The binder covered a mostly helical surface of an ECF-subfamily sigma-24 subunit of RNA polymerase from Cyclobacterium, where charged side chains mingle with nonpolar ones. The design was an 80-residue minibinder with two helices. All structures and binding outcomes here were computed, not measured.

Target: MKTKEFKERVISMSDRLYPMVSRMLGNAANAEDAIQEIMIKLWERRRQIKNHPNLPAFIFLTARNYCLDVIKKKKPPEDQYDAKTQLLASEPEHDSYEWQELKRNIAEVLEGLPEQQKEVMIMRDLDGMEFIEIAELTKLRVDHIRVLLSRARQQVAKELQKTYSYGKGDI

Starting binder: MSKREKKRRERFVKQLIKNAKRFVKDVVEDAKFKMKKLSDKGGDEDESRKLIKEAMWNIKMAVIALIALYILALKQYFSN

Modelled complex:
């Protein structure tokens, strides 16, 4: 894959990766650095991915694996160092805290879903994947994905309605 | 806020809007498909009305929930 083709097909996906990477790493500044590293890794594999039948799915998988590796390496082994690291990392962003709490609330609603429904909804509605990309990652048929997605969306709407309470059931 | 940070936020917002539009389209198409399926089976008029009302309610709730999450995400991200 030549440099121009890589830029048009791979680097152009940076915007699509940003929401997922930012959410997984919990910090917008770390997400920018992570996306740069992900693009370097994809460039090193440009020959391997040149003929991939579903390049966007491979890119999402690569980015997710990178984020999981970053999370695993940042797990603190000791309480004392963990406390100091958190203090240094928690400089100045209370907006980041509230954003993380919103993500946590959504994750809790999603955890109440059957596993396949949760997985498909995250891929479609949070990560912005197309049905063909989801089918590649889940090994499910598109018709089945549509059914799972319809059920997941209905359940989430119910749970969010309870959480927001339009001034009825909570009084 | 730097020019790079502002441009990054604009890209994030564009992606969020694109995801929201796709969500609404998917929900509407799913509701239409279910209504056609019921009509083809020759369902009872009372059952047809219940299904339509339920589908419309689910669409409204899904749209409201998505808009609320979208607005919250925008306020959080822009924190201007």
């Amino acid at each position: 894959m030549k440099t121009k083709e890589f830029k048009e097909r791979v680097i152009s996906m940076s915007d699509r990766l940003y929401p997922m990477v930012s959410r997984m790493l919990g910090n917008a500044a770390n997400a920018e650095d992570a996306i740069q590293e992900i693009m370097i890794k994809l460039w090193e594999r440009r020959r391997q991915i040149k003929n991939h039948p579903n390049l966007p799915a491979f890119i999402f998988l690569t980015a997710r694996n990178y984020c999981l590796d970053v999370i695993k390496k940042k797990k603190p082994p000791e309480d004392q160092y963990d406390a100091k690291t958190q203090l240094l990392a928690s400089e100045p962003e209370h907006d980041s805290y509230e954003w993380q709490e919103l993500k946590r609330n959504i994750a809790e609603v999603l955890e109440g879903l059957p596993e396949q429904q949760k997985e498909v909804m995250i891929m479609r509605d949070l990560d912005g994947m197309e049905f063909i990309e989801i089918a590649e990652l889940t090994k499910l048929r598109v018709d089945h994905i549509r059914v799972l997605l319809s059920r997941a969306r209905q359940q989430v709407a119910k749970e969010l309605q309870k959480t927001y309470s339009y001034g009825k059931g909570d009084i | 806020m730097s020019k790079r940070e502002k441009k990054r936020r604009e890209r994030f917002v564009k992606q969020l809007i694109k995801n929201a539009k796709r969500f609404v389209k998917d929900v509407v198409e799913d509701a239409k498909f279910k209504m056609k399926k019921l009509s083809d089976k020759g369902g009872d008029e009372d059952e047809s009305r219940k299904l339509i009302k339920e589908a419309m309610w689910n669409i409204k709730m899904a749209v409201i929930a998505l808009i609320a999450l979208y607005i919250l995400a925008l306020k959080q991200y822009f924190s201007n």

## Variant 1: binder positions 19 and 23

Tryptophan in place of Asn19, with glutamine in place of Phe23, was predicted to reduce binding. In the first helix, Asn19 had skimmed target residues 125–128, while Phe23 lay against target Asp125 and Arg153. The variant could not be placed reliably, leaving the cause unclear.

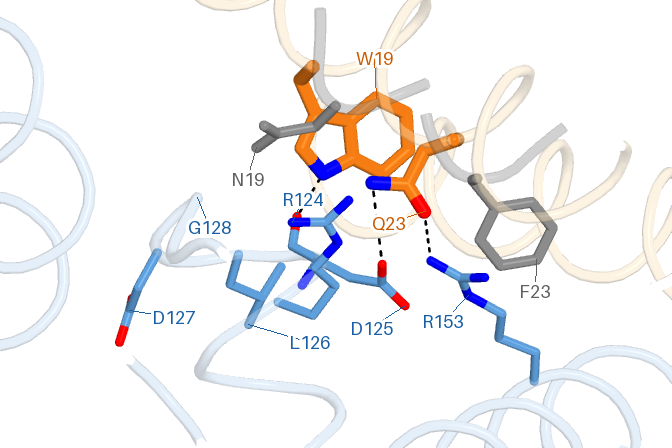
Tryptophan 19 and glutamine 23 (orange) replace the old side chains (gray) near target Asp125, Leu126 and Arg153 (blue). Dashes in these pictures mark polar contacts in a single prediction; some don't hold up in repeat predictions, and the text doesn't count them.

## Variant 2: positions 65 and 72

Phenylalanine in place of Ala65 and isoleucine in place of Leu72 gave a much stronger predicted binder. Neither second-helix position had touched the target consistently. Now Phe65 met target Ile106, Val109, Leu110, Met121, Val156 and Leu160, and Ile72 met target Trp99, Lys103 and Ile106. The binder shifted, and its Tyr70 hydrogen-bonded to the backbone of target Asp125. Burying nonpolar surface probably drove the gain, and the pair became the current lead.

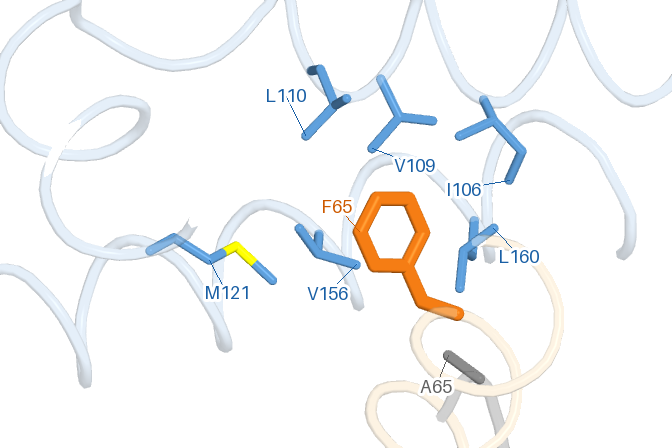
Phenylalanine in place of Ala65, among target Ile106, Met121, Val156 and Leu160.

## Variant 3: positions 26 and 68

Phenylalanine in place of Asp26 and glycine in place of Ala68 rendered the binder far less potent in the prediction. Asp26 had formed salt bridges with target Arg124 and Arg153, and Ala68 had touched target Ile106. No dependable pose emerged, but phenylalanine cannot form salt bridges, and glycine tends to loosen helices.

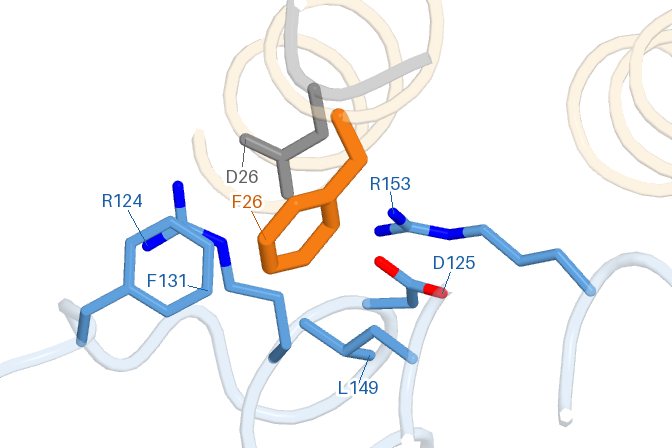
Phenylalanine in place of Asp26, overlaid on the earlier pose near target Arg124 and Arg153.

## Variant 4: positions 11 and 75

With glutamate in place of Arg11 and leucine in place of Lys75, the modelled binder was much less sticky. Arg11 had paired with target Asp15 and hydrogen-bonded to target Tyr18; glutamate put like charges together instead. Leu75 lost the lysine's contacts with target Asp95 and Trp99. Losing both salt bridges likely hurt.

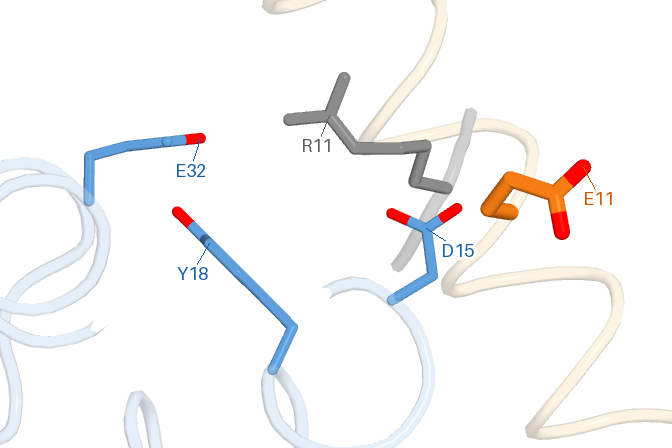
Glutamate in place of Arg11, near target Asp15 and Tyr18.

## Variant 5: positions 12 and 58

Next came isoleucine in place of Phe12 and glutamine in place of Asn58, and the predicted call was reduced binding. Phe12 had covered target Tyr18 and Pro19, but isoleucine reached only Tyr18, suggesting that a flat ring fitted better. Position 58 remained marginal.

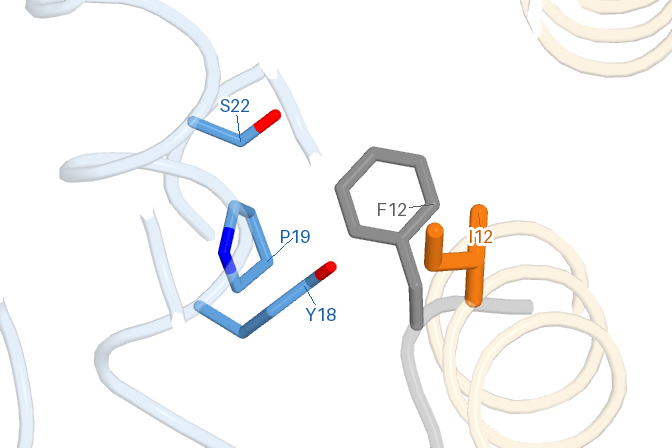
Isoleucine in place of Phe12, near target Tyr18 and Pro19.

## Variant 6: positions 12 and 15

The variant with tyrosine in place of Phe12 and glycine in place of Gln15 was a weaker predicted binder than the current lead. Tyrosine kept the ring's contacts and added target Ser22. Glycine gave up target Asp15, Arg16 and Pro19, making it the likelier culprit.

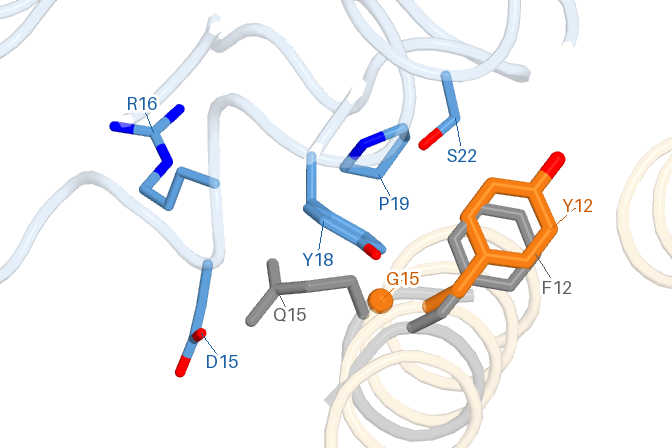
Tyrosine 12 and glycine 15, near target Arg16, Tyr18 and Pro19.

## Variant 7: positions 23 and 66

Valine in place of Phe23 and alanine in place of Leu66 lowered the binder's computed potency. Valine still touched target Asp125 but missed Arg153, and alanine lost the leucine's contact with that same aspartate. Both smaller side chains probably left the interface underfilled.

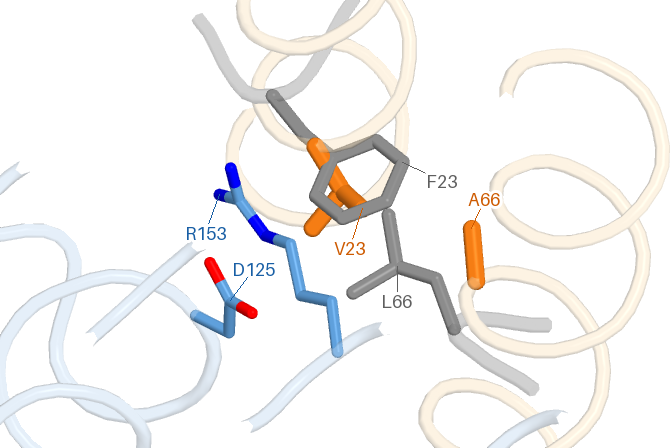
Valine 23 and alanine 66, near target Asp125 and Arg153.

## Variant 8: positions 72 and 77

Serine in place of Ile72 and histidine in place of Tyr77 left the binder less sticky in the model. Small, polar serine lost the packing on target Trp99, Lys103 and Ile106, a plausible cost. Histidine kept target Tyr18 but dropped Ser22 and Ala28.

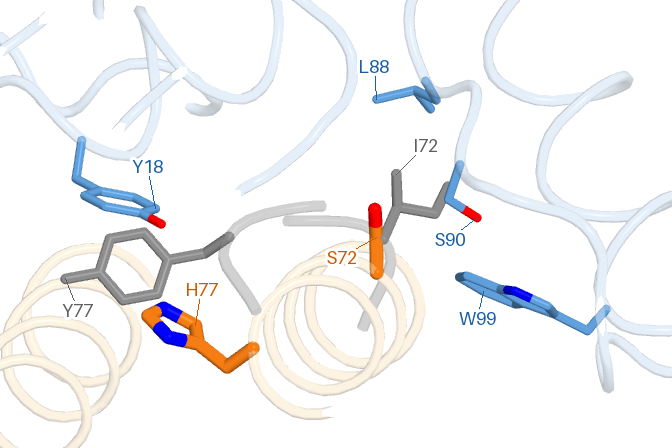
Serine 72 and histidine 77, with the old binder overlaid on the new pose, near target Tyr18 and Trp99.

## Variant 9: positions 22 and 80

Proline in place of Arg22, with aspartate in place of Asn80, was predicted to reduce binding sharply. Arg22 had bonded to target Glu130 and the Gly128 backbone, whereas terminal Asn80 only grazed target Asn27. The new pose was uncertain, but proline forfeits those bonds and may have kinked the helix.

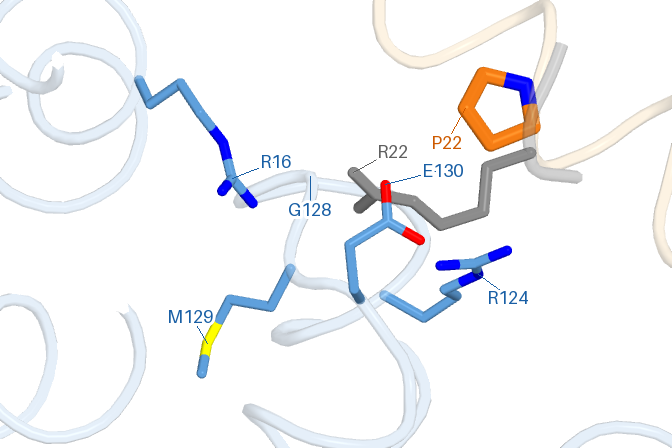
Proline in place of Arg22, near target Gly128 and Glu130.

## Variant 10: positions 23 and 75

Histidine in place of Phe23 and leucine in place of Lys75 made a far weaker predicted binder. Histidine kept the ring's contacts and added a hydrogen bond to target Arg153, so its own contacts did not explain the drop. Leu75 touched target Trp99 but again lacked the Asp95 salt bridge, and binder Phe65 slipped off target Ile106.

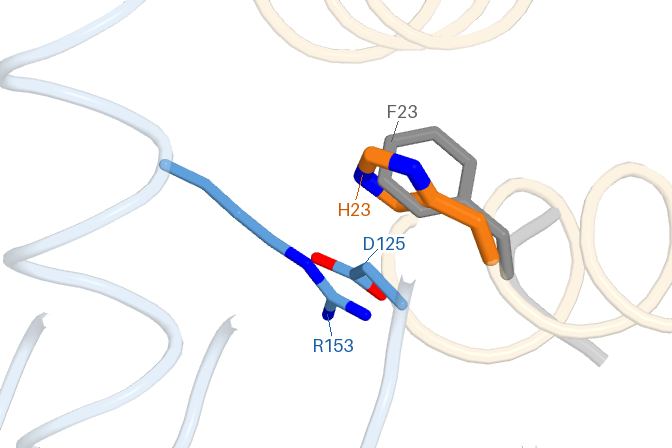
Histidine in place of Phe23, near target Asp125 and Arg153.

## Variant 11: positions 15 and 70

Glutamate in place of Gln15 and phenylalanine in place of Tyr70 rendered the modelled binder much less potent. Glutamate lost target Arg16 and set a negative charge beside target Asp15. Without the hydroxyl, position 70 lost its hydrogen bond to the target's Asp125 backbone, along with packing on Leu126. Either swap could have been responsible.

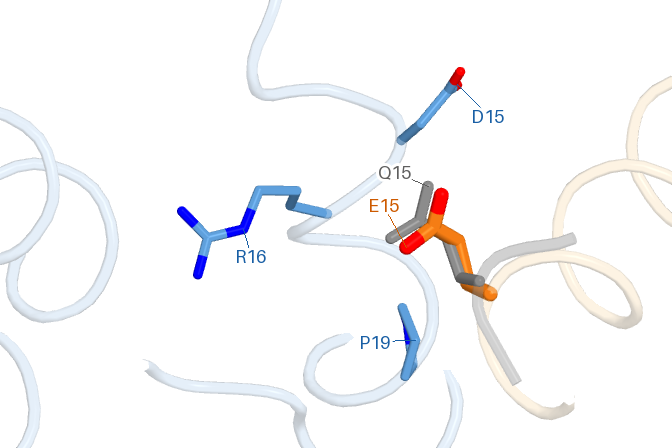
Glutamate in place of Gln15, near target Asp15, Arg16 and Pro19.

## Variant 12: positions 62 and 77

With glutamine in place of Ala62 and leucine in place of Tyr77, the binder was predicted to be stickier. Glutamine reached target Arg153, where alanine had made no lasting contact. Leucine traded target Tyr18 and Ala28 for Gly26 and Asn27, keeping Ser22. The added reach may have helped, though neither swap was tested alone. Both joined the current lead.

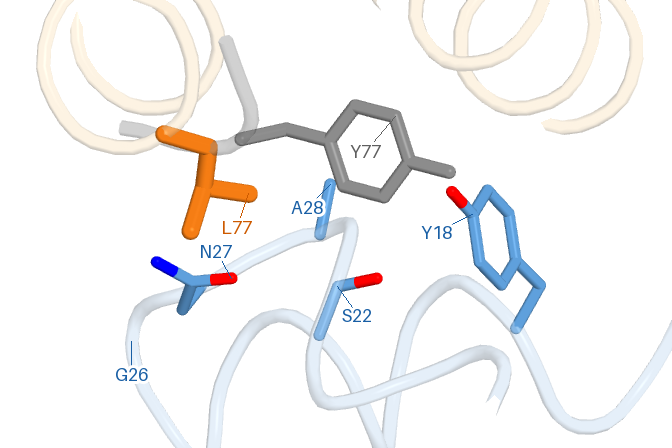
Leucine in place of Tyr77, near target Ser22, Gly26 and Asn27.

## Variant 13: positions 61 and 76

For phenylalanine in place of Met61 and aspartate in place of Gln76, the predicted call was enhanced binding. Methionine had touched only target Ala157, while the ring also covered Leu160, Gln161 and Tyr164. Position 76 stayed peripheral, so broader packing was the likelier explanation. Both swaps were carried forward.

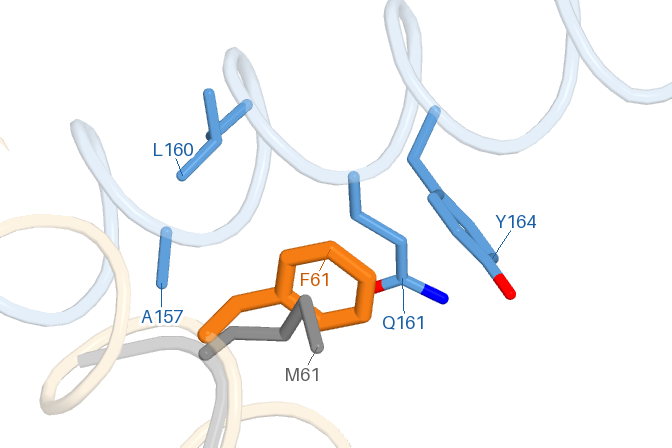
Phenylalanine in place of Met61, near target Ala157, Leu160, Gln161 and Tyr164.

## Variant 14: positions 26 and 68

The variant with serine in place of Asp26 and aspartate in place of Ala68 was a far weaker predicted binder. Serine exchanged two salt bridges for a hydrogen bond to target Arg153. Aspartate pressed a charge against target Leu102 and Ile106, nonpolar neighbors that probably suited it poorly.

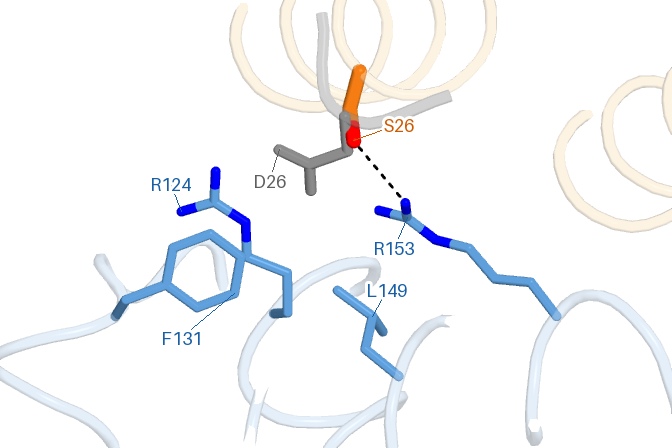
Serine in place of Asp26, near target Arg124, Phe131 and Arg153.

## Variant 15: positions 68 and 77

Leucine in place of Ala68 and phenylalanine in place of Leu77 left predicted potency about unchanged. Leu68 added target Leu160 to Ile106, and Phe77 swung back to target Tyr18 and Ala28, leaving Gly26 and Asn27. Gains and losses may have cancelled, and neither swap was kept.

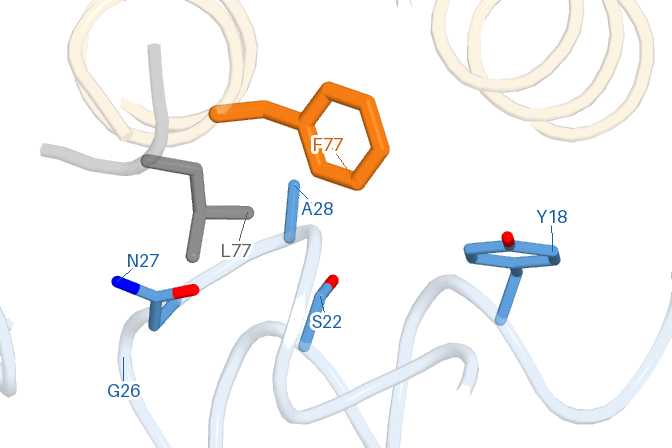
Phenylalanine in place of Leu77, near target Tyr18, Ser22 and Ala28.

## What the predictions favor

Variant 13 was the best design, with predicted binding far stronger than at the start. It carried Phe61, Gln62, Phe65, Ile72, Asp76 and Leu77.

Final binder: MSKREKKRRERFVKQLIKNAKRFVKDVVEDAKFKMKKLSDKGGDEDESRKLIKEAMWNIKFQVIFLIALYIIALKDLFSN

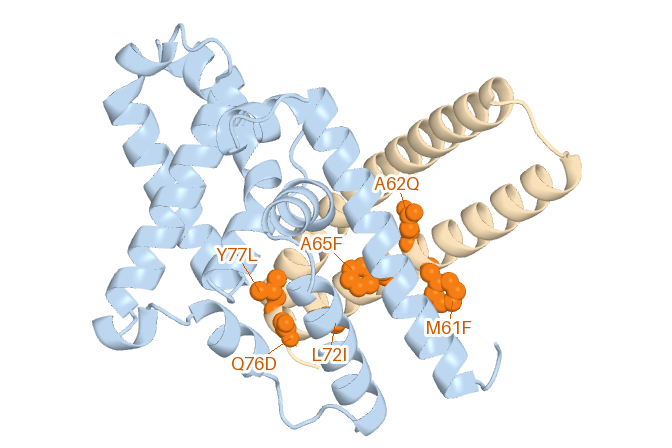
The final complex, with the target pale blue, the binder pale orange and side chains changed from the start as orange spheres.

The predictions favor large nonpolar side chains on the binder's second helix: Phe65 and Ile72 around target Ile106, and Phe61 over target Leu160. Binder Tyr70 supplied a backbone hydrogen bond, and Gln62 reached target Arg153. On the first helix, they favor rings at 12 and 23, a neutral Gln15, and matched charges: Arg11 for target Asp15, Arg22 for target Glu130, and Asp26 for target Arg124 and Arg153. Both variants lacking binder Lys75 also fared much worse.

Because swaps came in pairs, these individual roles remain inferences. The results argue against acids facing target Asp15 or Ile106, glycine or proline within the helices, and small side chains at packed positions such as 23, 66 and 72.